Biochemist: The target is a bacterial HicB-like antitoxin domain-containing protein.

Target sequence: MKPTFTALIEREDDMYVSLCPELDIASQGYTIEEARTNLKEAIELFFEYASDEEIKQRLKSEIYITPIEVEIGETENSIS

Starting nanobody: EVQLVESGGGLVQPGGSLRLSCAASGVTNSGGIMGWFRQAPGKGREFVATHLAIRRSGRTNYADSVKGRFTISRDNAGNSVYLQMNSLRAEDTAVYYCLFFDNKRRGEDPAVRYWGQGTQVTVSS

Co-folded model of the target and the binder:
Amino acid sequence: MKPTFTALIEREDDMYVSLCPELDIASQGYTIEEARTNLKEAIELFFEYASDEEIKQRLKSEIYITPIEVEIGETENSIS
Amino acid sequence: EVQLVESGGGLVQPGGSLRLSCAASGVTNSGGIMGWFRQAPGKGREFVATHLAIRRSGRTNYADSVKGRFTISRDNAGNSVYLQMNSLRAEDTAVYYCLFFDNKRRGEDPAVRYWGQGTQVTVSS
Repeated sequence: MKPTFTALIEREDDMYVSLCPELDIASQGYTIEEARTNLKEAIELFFEYASDEEIKQRLKSEIYITPIEVEIGETENSIS
Repeated sequence: EVQLVESGGGLVQPGGSLRLSCAASGVTNSGGIMGWFRQAPGKGREFVATHLAIRRSGRTNYADSVKGRFTISRDNAGNSVYLQMNSLRAEDTAVYYCLFFDNKRRGEDPAVRYWGQGTQVTVSS
């Protein structure tokens, strides 16, 4: 079976940090693809050693990613 | 060439505490994953806790069965990892293994796992 998980990747200094929010597992690399591949390997390690109950619990995650529009720096609009 | 040396195991009563230590030598990738896994008699090795060190930040992960009782930490150099075990229970009895998971950073070879020899933790009344 080949479940699909989310990789959130962000720049941190001279590296990239990758996070799988469904599993709360992270990794890193010097490129985006390295961070992604290293995360995949960390996820596979987790599933190799996790109990069946731990796997079930972690596979229940639901992740929704959406933009949020905000106002910044405009201060006097509360009166008009 | 990577070697892991574990210490801190022993016999303790239920409700007691132990602190495990693991020192890695020969490591060239301080940003890898270190952690603790355990194997109870007659069972497979299972995940306990992991730590990923990323410069000024780190991420920890715990098995649900140890959350709130165990704390993983790592020294500033990233070569030693510790497991503080509080409120120990009989079901925590196991051989505890240190792991260094050397994720490749340049995307060529598969990651390599380095295991320690294990340290026995026995929780008995």

Structural biologist: Structures and outcomes alike are computed rather than measured, so every verdict on binding is a prediction from a modeled interface.

Biochemist: Numbering each chain sequentially, what does R55S+R106N do to the nanobody?

Structural biologist: Predicted binding is reduced. In the parent sequence, binder Arg55 in CDR2 forms salt bridges with target Asp13 and Asp14, while binder Arg106 in CDR3 only grazes target Glu34. The mutant cannot be placed reliably on the target. Losing positive charge beside these acidic residues is a plausible cause, but the two replacements cannot be judged separately.

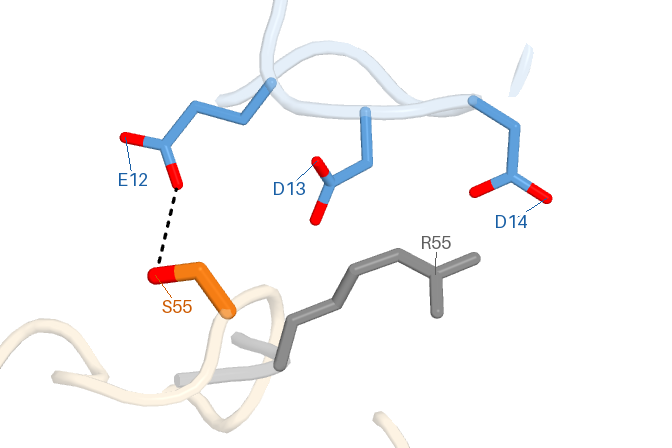
R55S is shown with the old side chain in gray, the new one in orange, and target Glu12, Asp13 and Asp14 in blue. These views use one predicted model apiece and draw its polar contacts as dashes; the discussion ignores those that don't recur across predictions.

Biochemist: What about L99N?

Structural biologist: It is predicted to be harmful. Binder Leu99 in CDR3 rests against Leu45 on a target helix, and with asparagine there is no dependable model of the complex. A polar amide is probably a poor partner for that hydrophobic side chain.

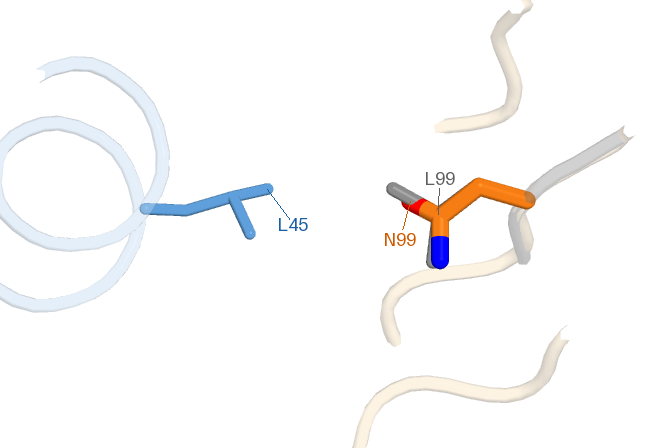
L99N is overlaid on the parent's pose, with target Leu45.

Biochemist: How does G31S fare?

Structural biologist: Predicted binding is essentially unchanged. Binder Gly31 in CDR1 makes a backbone hydrogen bond to target Gln28, whereas the serine only brushes that residue. Elsewhere, binder Lys104 gains a hydrogen bond to target Tyr30, so the changes may offset each other. The parent sequence stays as it is.

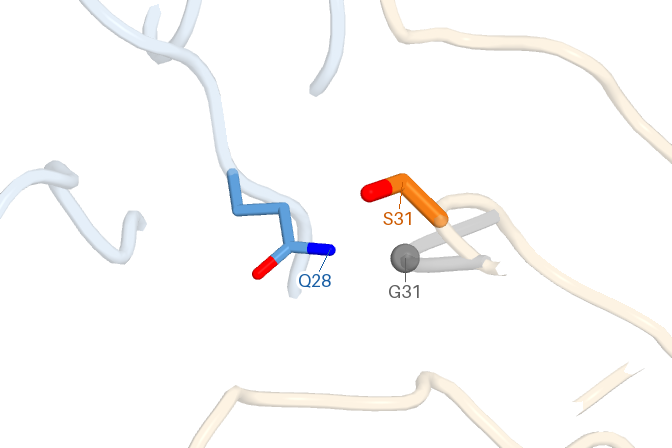
G31S is shown with target Gln28.

Biochemist: And G31L+R113Y?

Structural biologist: This mutant is a poorer predicted binder. In the parent, binder Arg113 in CDR3 lies against target Leu45, forms a salt bridge with target Glu48 and hydrogen bonds to target Tyr49. Tyrosine cannot supply that charge, and leucine at binder position 31 might crowd the backbone contact with target Gln28. The mutant's placement is uncertain, and either replacement could be responsible.

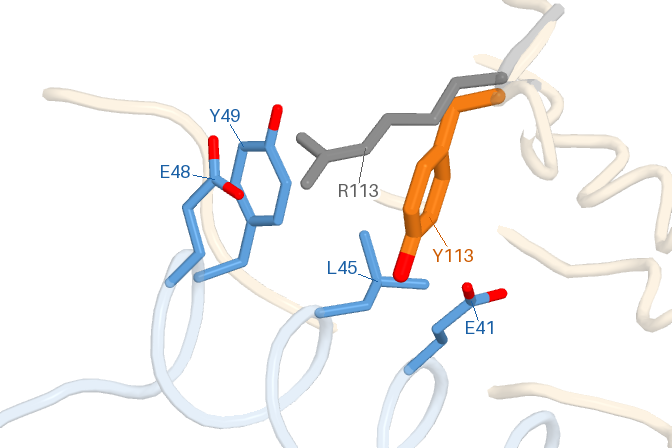
R113Y is overlaid on the parent's pose, with target Glu41, Leu45, Glu48 and Tyr49.

Biochemist: What happens with G31S+N103Q?

Structural biologist: Predicted binding is improved, and this mutant becomes the parent sequence. Binder Ser31 keeps the backbone hydrogen bond to target Gln28. In CDR3, binder Asn103 simply touches target Asn38. Glutamine keeps that contact and adds hydrogen bonds to the target's Ser27, Glu41 and Asn38 backbone. Since G31S alone is neutral, the gain points to N103Q, at least alongside Ser31. Its extra methylene probably brings the amide within reach of those partners.

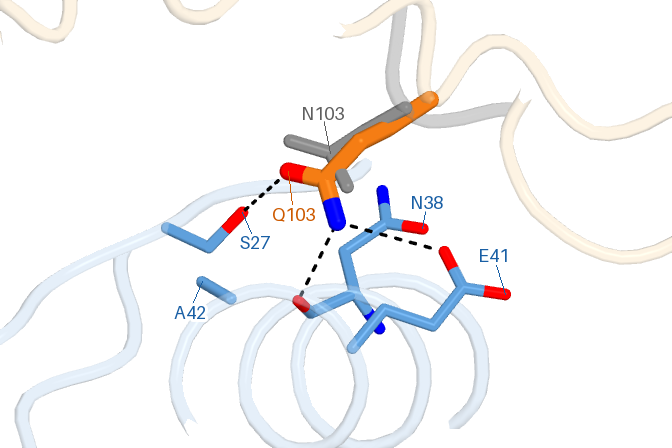
N103Q is shown with target Ser27, Asn38, Glu41 and Ala42.

Biochemist: What does A53Q do on that background?

Structural biologist: It is predicted to be beneficial and is carried forward. Binder residue 53 in CDR2 makes a backbone hydrogen bond to target Gln28 as either alanine or glutamine. No new side-chain contact appears, so the contacts do not explain the gain.

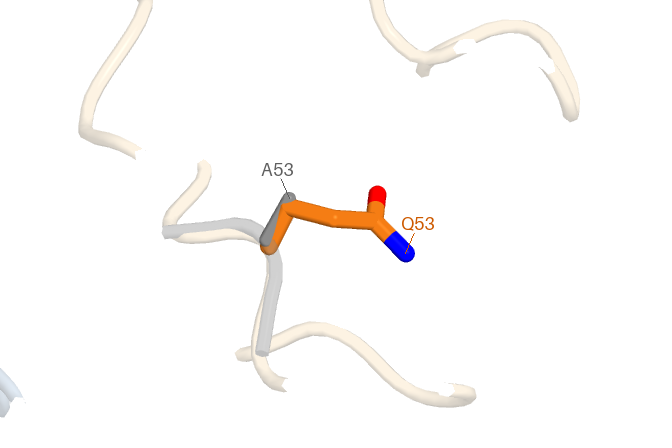
A53Q is shown with no target residue close enough to be drawn.

Biochemist: How about R55P+Q103L?

Structural biologist: Predicted affinity is much lower, and no convincing bound arrangement emerges. In the current parent, binder Arg55 pairs with target Asp14 and leans on target Met15. Proline removes the charge and constrains the backbone, while leucine cannot make the side-chain hydrogen bonds of binder Gln103. Both changes could plausibly contribute.

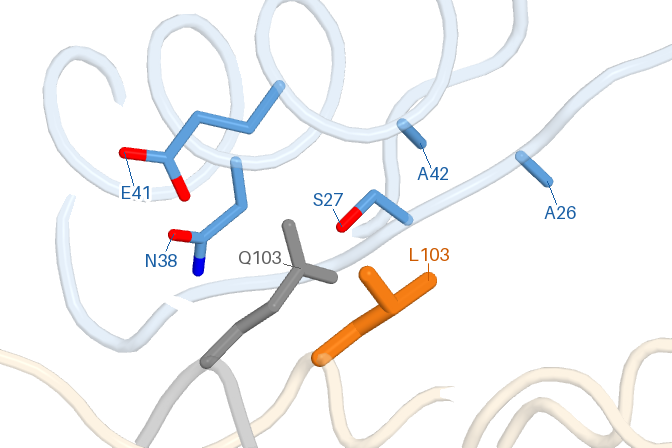
Q103L is shown with target Ala26, Ser27, Asn38, Glu41 and Ala42.

Biochemist: And R55V by itself?

Structural biologist: That replacement is predicted to be deleterious. Valine still touches target Met15 and also contacts target Asp13, but the salt bridge to target Asp14 is gone. This suggests that nonpolar contact cannot stand in for a positive charge beside the target's acidic loop.

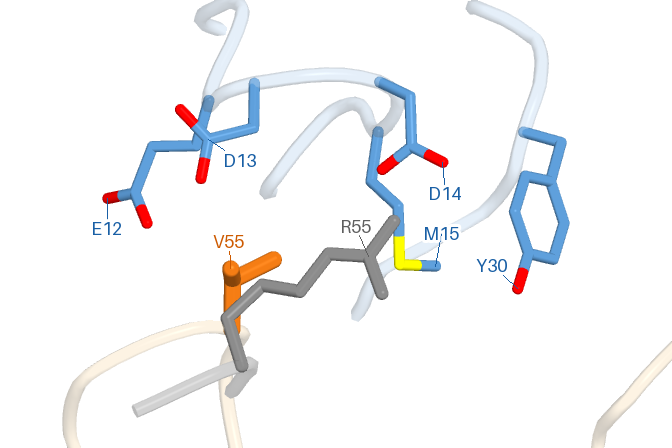
R55V is shown with target Glu12, Asp13, Asp14, Met15 and Tyr30.

Biochemist: What comes of N29Y+Q103R?

Structural biologist: It is a far poorer predicted binder. Binder Asn29 in CDR1 has no consistent contact with the target, whereas binder Gln103 links target Ser27, Asn38 and Glu41. Arginine may be too long for that site, despite the nearby negative charge. However, the mutant has no trustworthy pose, and an effect of the tyrosine cannot be excluded.

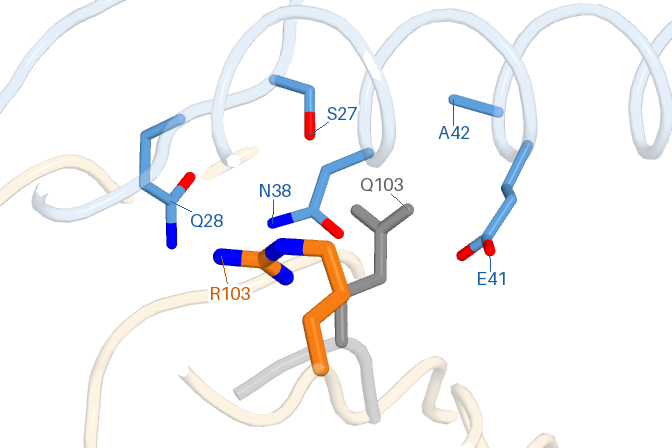
Q103R is shown with target Ser27, Gln28, Asn38, Glu41 and Ala42.

Biochemist: What about K104M+R113L?

Structural biologist: Predicted binding is sharply reduced, and the complex cannot be modeled with confidence. Binder Lys104 in CDR3 makes no lasting target contact in this parent. Leucine at binder position 113 might still meet target Leu45, but it cannot reproduce arginine's polar bonds to target Glu48 and Tyr49. Both replacements also remove positive charge from a binder facing an acidic surface, so neither can take the blame alone.

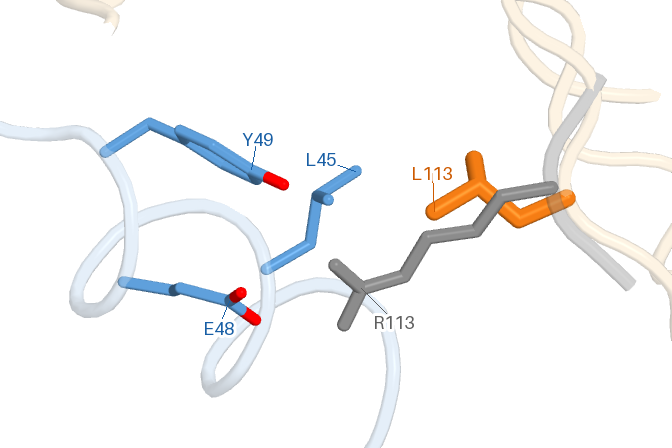
R113L is overlaid on the parent's pose, with target Leu45, Glu48 and Tyr49.

Biochemist: How does F101R turn out?

Structural biologist: It is predicted to be very harmful. Binder Phe101 in CDR3 lies across Glu41 and Leu45 of the target helix. Arginine gains a salt bridge to that glutamate but gives up the leucine contact, and binder Gln103 loses its contacts with target Asn38 and Glu41. The new charge pair apparently fails to make up for the lost hydrophobic contact and the disturbed hydrogen bonds next door.

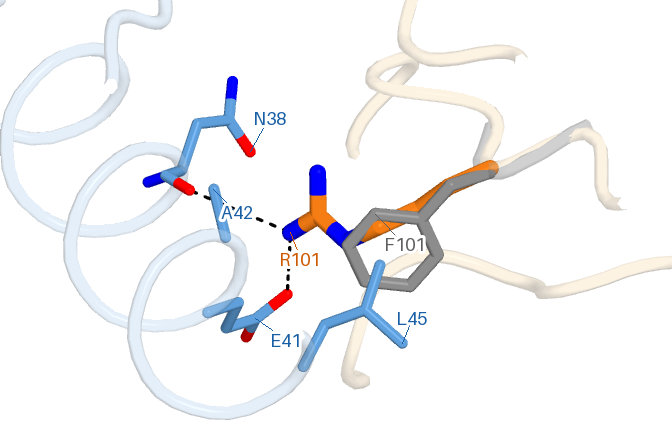
F101R is shown with target Asn38, Glu41, Ala42 and Leu45.

Biochemist: And F101G at the same position?

Structural biologist: Predicted affinity is far lower. Glycine has no side chain to cover target Glu41 and Leu45 as the ring does, and it may also loosen the binder's loop. With no reliable placement for the mutant, both explanations are inferences.

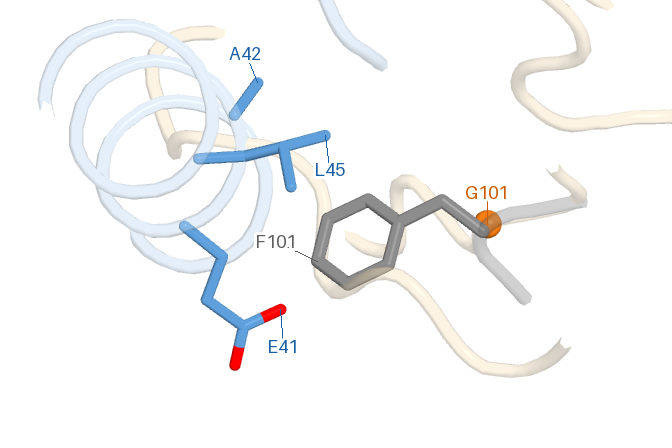
F101G is overlaid on the parent's pose, with target Glu41, Ala42 and Leu45.

Biochemist: What does L99F do?

Structural biologist: It is predicted to be strongly deleterious, and the binding geometry becomes uncertain. Phenylalanine is hydrophobic, but its ring may not fit where binder Leu99 meets target Leu45. Taken with L99N, this suggests that the position needs both nonpolar character and a suitable size and shape.

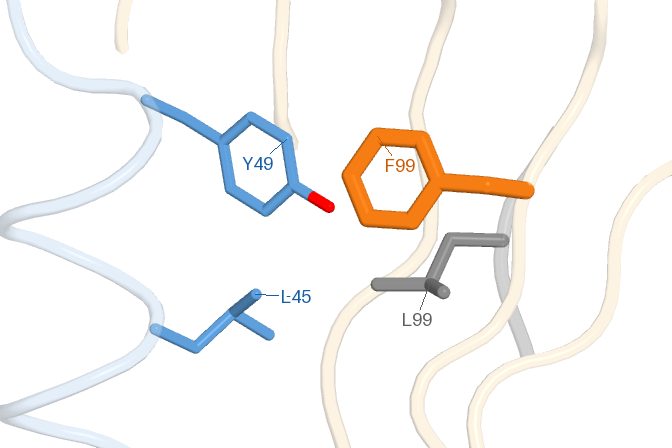
L99F is shown with target Leu45 and Tyr49.

Biochemist: How about R56Y?

Structural biologist: Predicted binding is reduced. Binder Arg56 in CDR2 forms a salt bridge with target Asp13. Tyrosine touches the same aspartate and hydrogen bonds to it, but a neutral partner probably suits that carboxylate less well. Binder Arg113 also loses its hydrogen bond to target Tyr49, which may add to the cost.

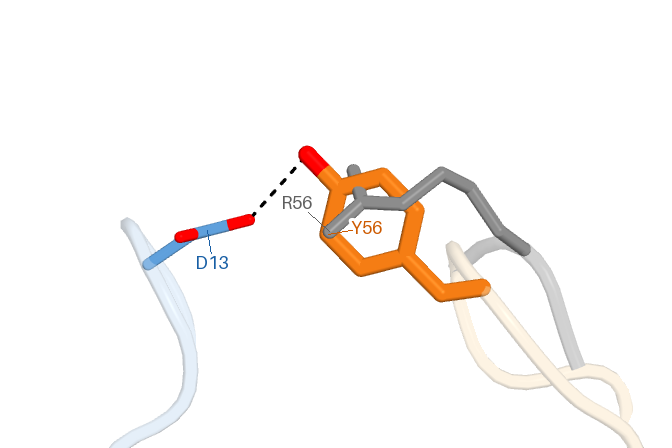
R56Y is shown with target Asp13.

Biochemist: What is the result for L52F+F101S?

Structural biologist: The mutant is a much poorer predicted binder. Binder Leu52 in CDR2 sits against Ala26 and Ser27 on a target strand, and phenylalanine shifts that contact to Ile25 and Ala26. Binder Ser101 keeps no steady hold on the target helix. Elsewhere, binder Ile33 now touches target Ala42 and the backbone of binder Arg55 bonds to target Gln28, while binder Arg113 loses its bond to target Tyr49. Losing the ring at 101 would fit the other results there, but the effect of L52F alone is unknown.

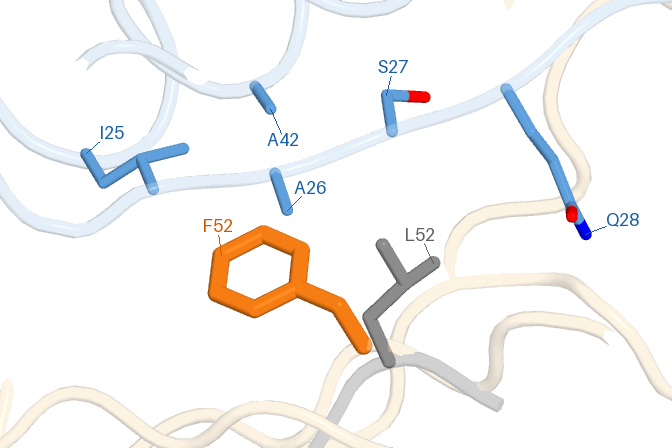
L52F is shown with target Ile25, Ala26, Ser27, Gln28 and Ala42.

Biochemist: What happens with I54T?

Structural biologist: Predicted binding is greatly improved, and the replacement is kept. Binder Ile54 in CDR2 contacts target Val17. Threonine, also branched at its beta carbon, preserves that contact and adds a hydrogen bond to target Glu12. The backbones of binder Arg55 and Arg56 now bond to that glutamate too, and binder Ser31 meets target Met15, although binder Arg59 loses a salt bridge to target Asp24. The smaller, hydroxyl-bearing side chain seems to let the loop gather around the carboxylate.

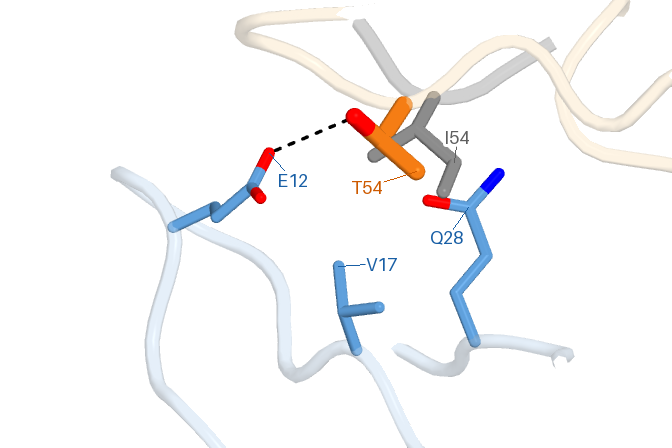
I54T is shown with target Glu12, Val17 and Gln28.

Biochemist: Which design is best overall?

Structural biologist: The one carrying G31S+A53Q+I54T+N103Q. Its predicted affinity is much higher than that of the starting nanobody, and its interface is modeled with confidence.

Final sequence: EVQLVESGGGLVQPGGSLRLSCAASGVTNSSGIMGWFRQAPGKGREFVATHLQTRRSGRTNYADSVKGRFTISRDNAGNSVYLQMNSLRAEDTAVYYCLFFDQKRRGEDPAVRYWGQGTQVTVSS

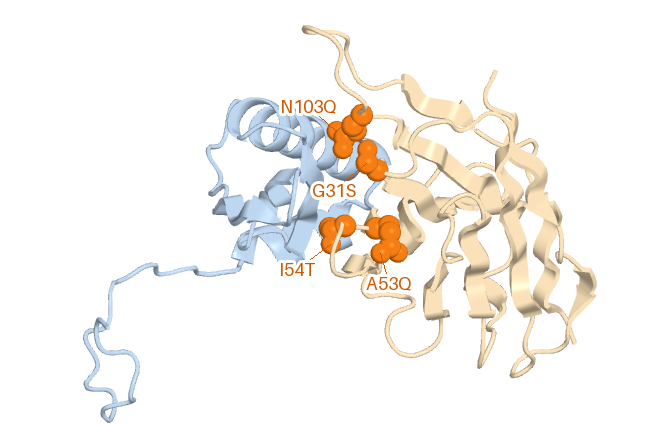
The whole final complex is shown with the target in pale blue, the binder in pale orange, and the side chains that differ from the start as orange spheres.

Biochemist: So what does this target want from a binder?

Structural biologist: At the target's acidic stretch from Glu12 to Asp14, the predictions favor hydrogen bond donors and positive charge: threonine at binder position 54, with arginines at 55 and 56. Along the target helix, they favor binder Leu99 and Phe101 against target Leu45, and the neutral amide of binder Gln103 linking target Asn38 and Glu41 to Ser27. Binder Arg113 appears suited to target Glu48 and Tyr49, though it is only ever replaced alongside another residue. Glutamine is favored at binder position 53 for no evident reason, and serine is tolerated at 31.

The framework contributes too, although no mutant tests it. In the model, binder Phe37, Arg45, Phe47 and Trp115 surround target Tyr49, while binder Asn61 and Tyr62 hydrogen bond to target Arg58.

The predictions argue against removing the charges at binder positions 55 and 56, making 99 polar or bulkier, or giving up the ring at 101, even for a salt bridge. They favor modest changes that keep an existing contact and add hydrogen bonds to it.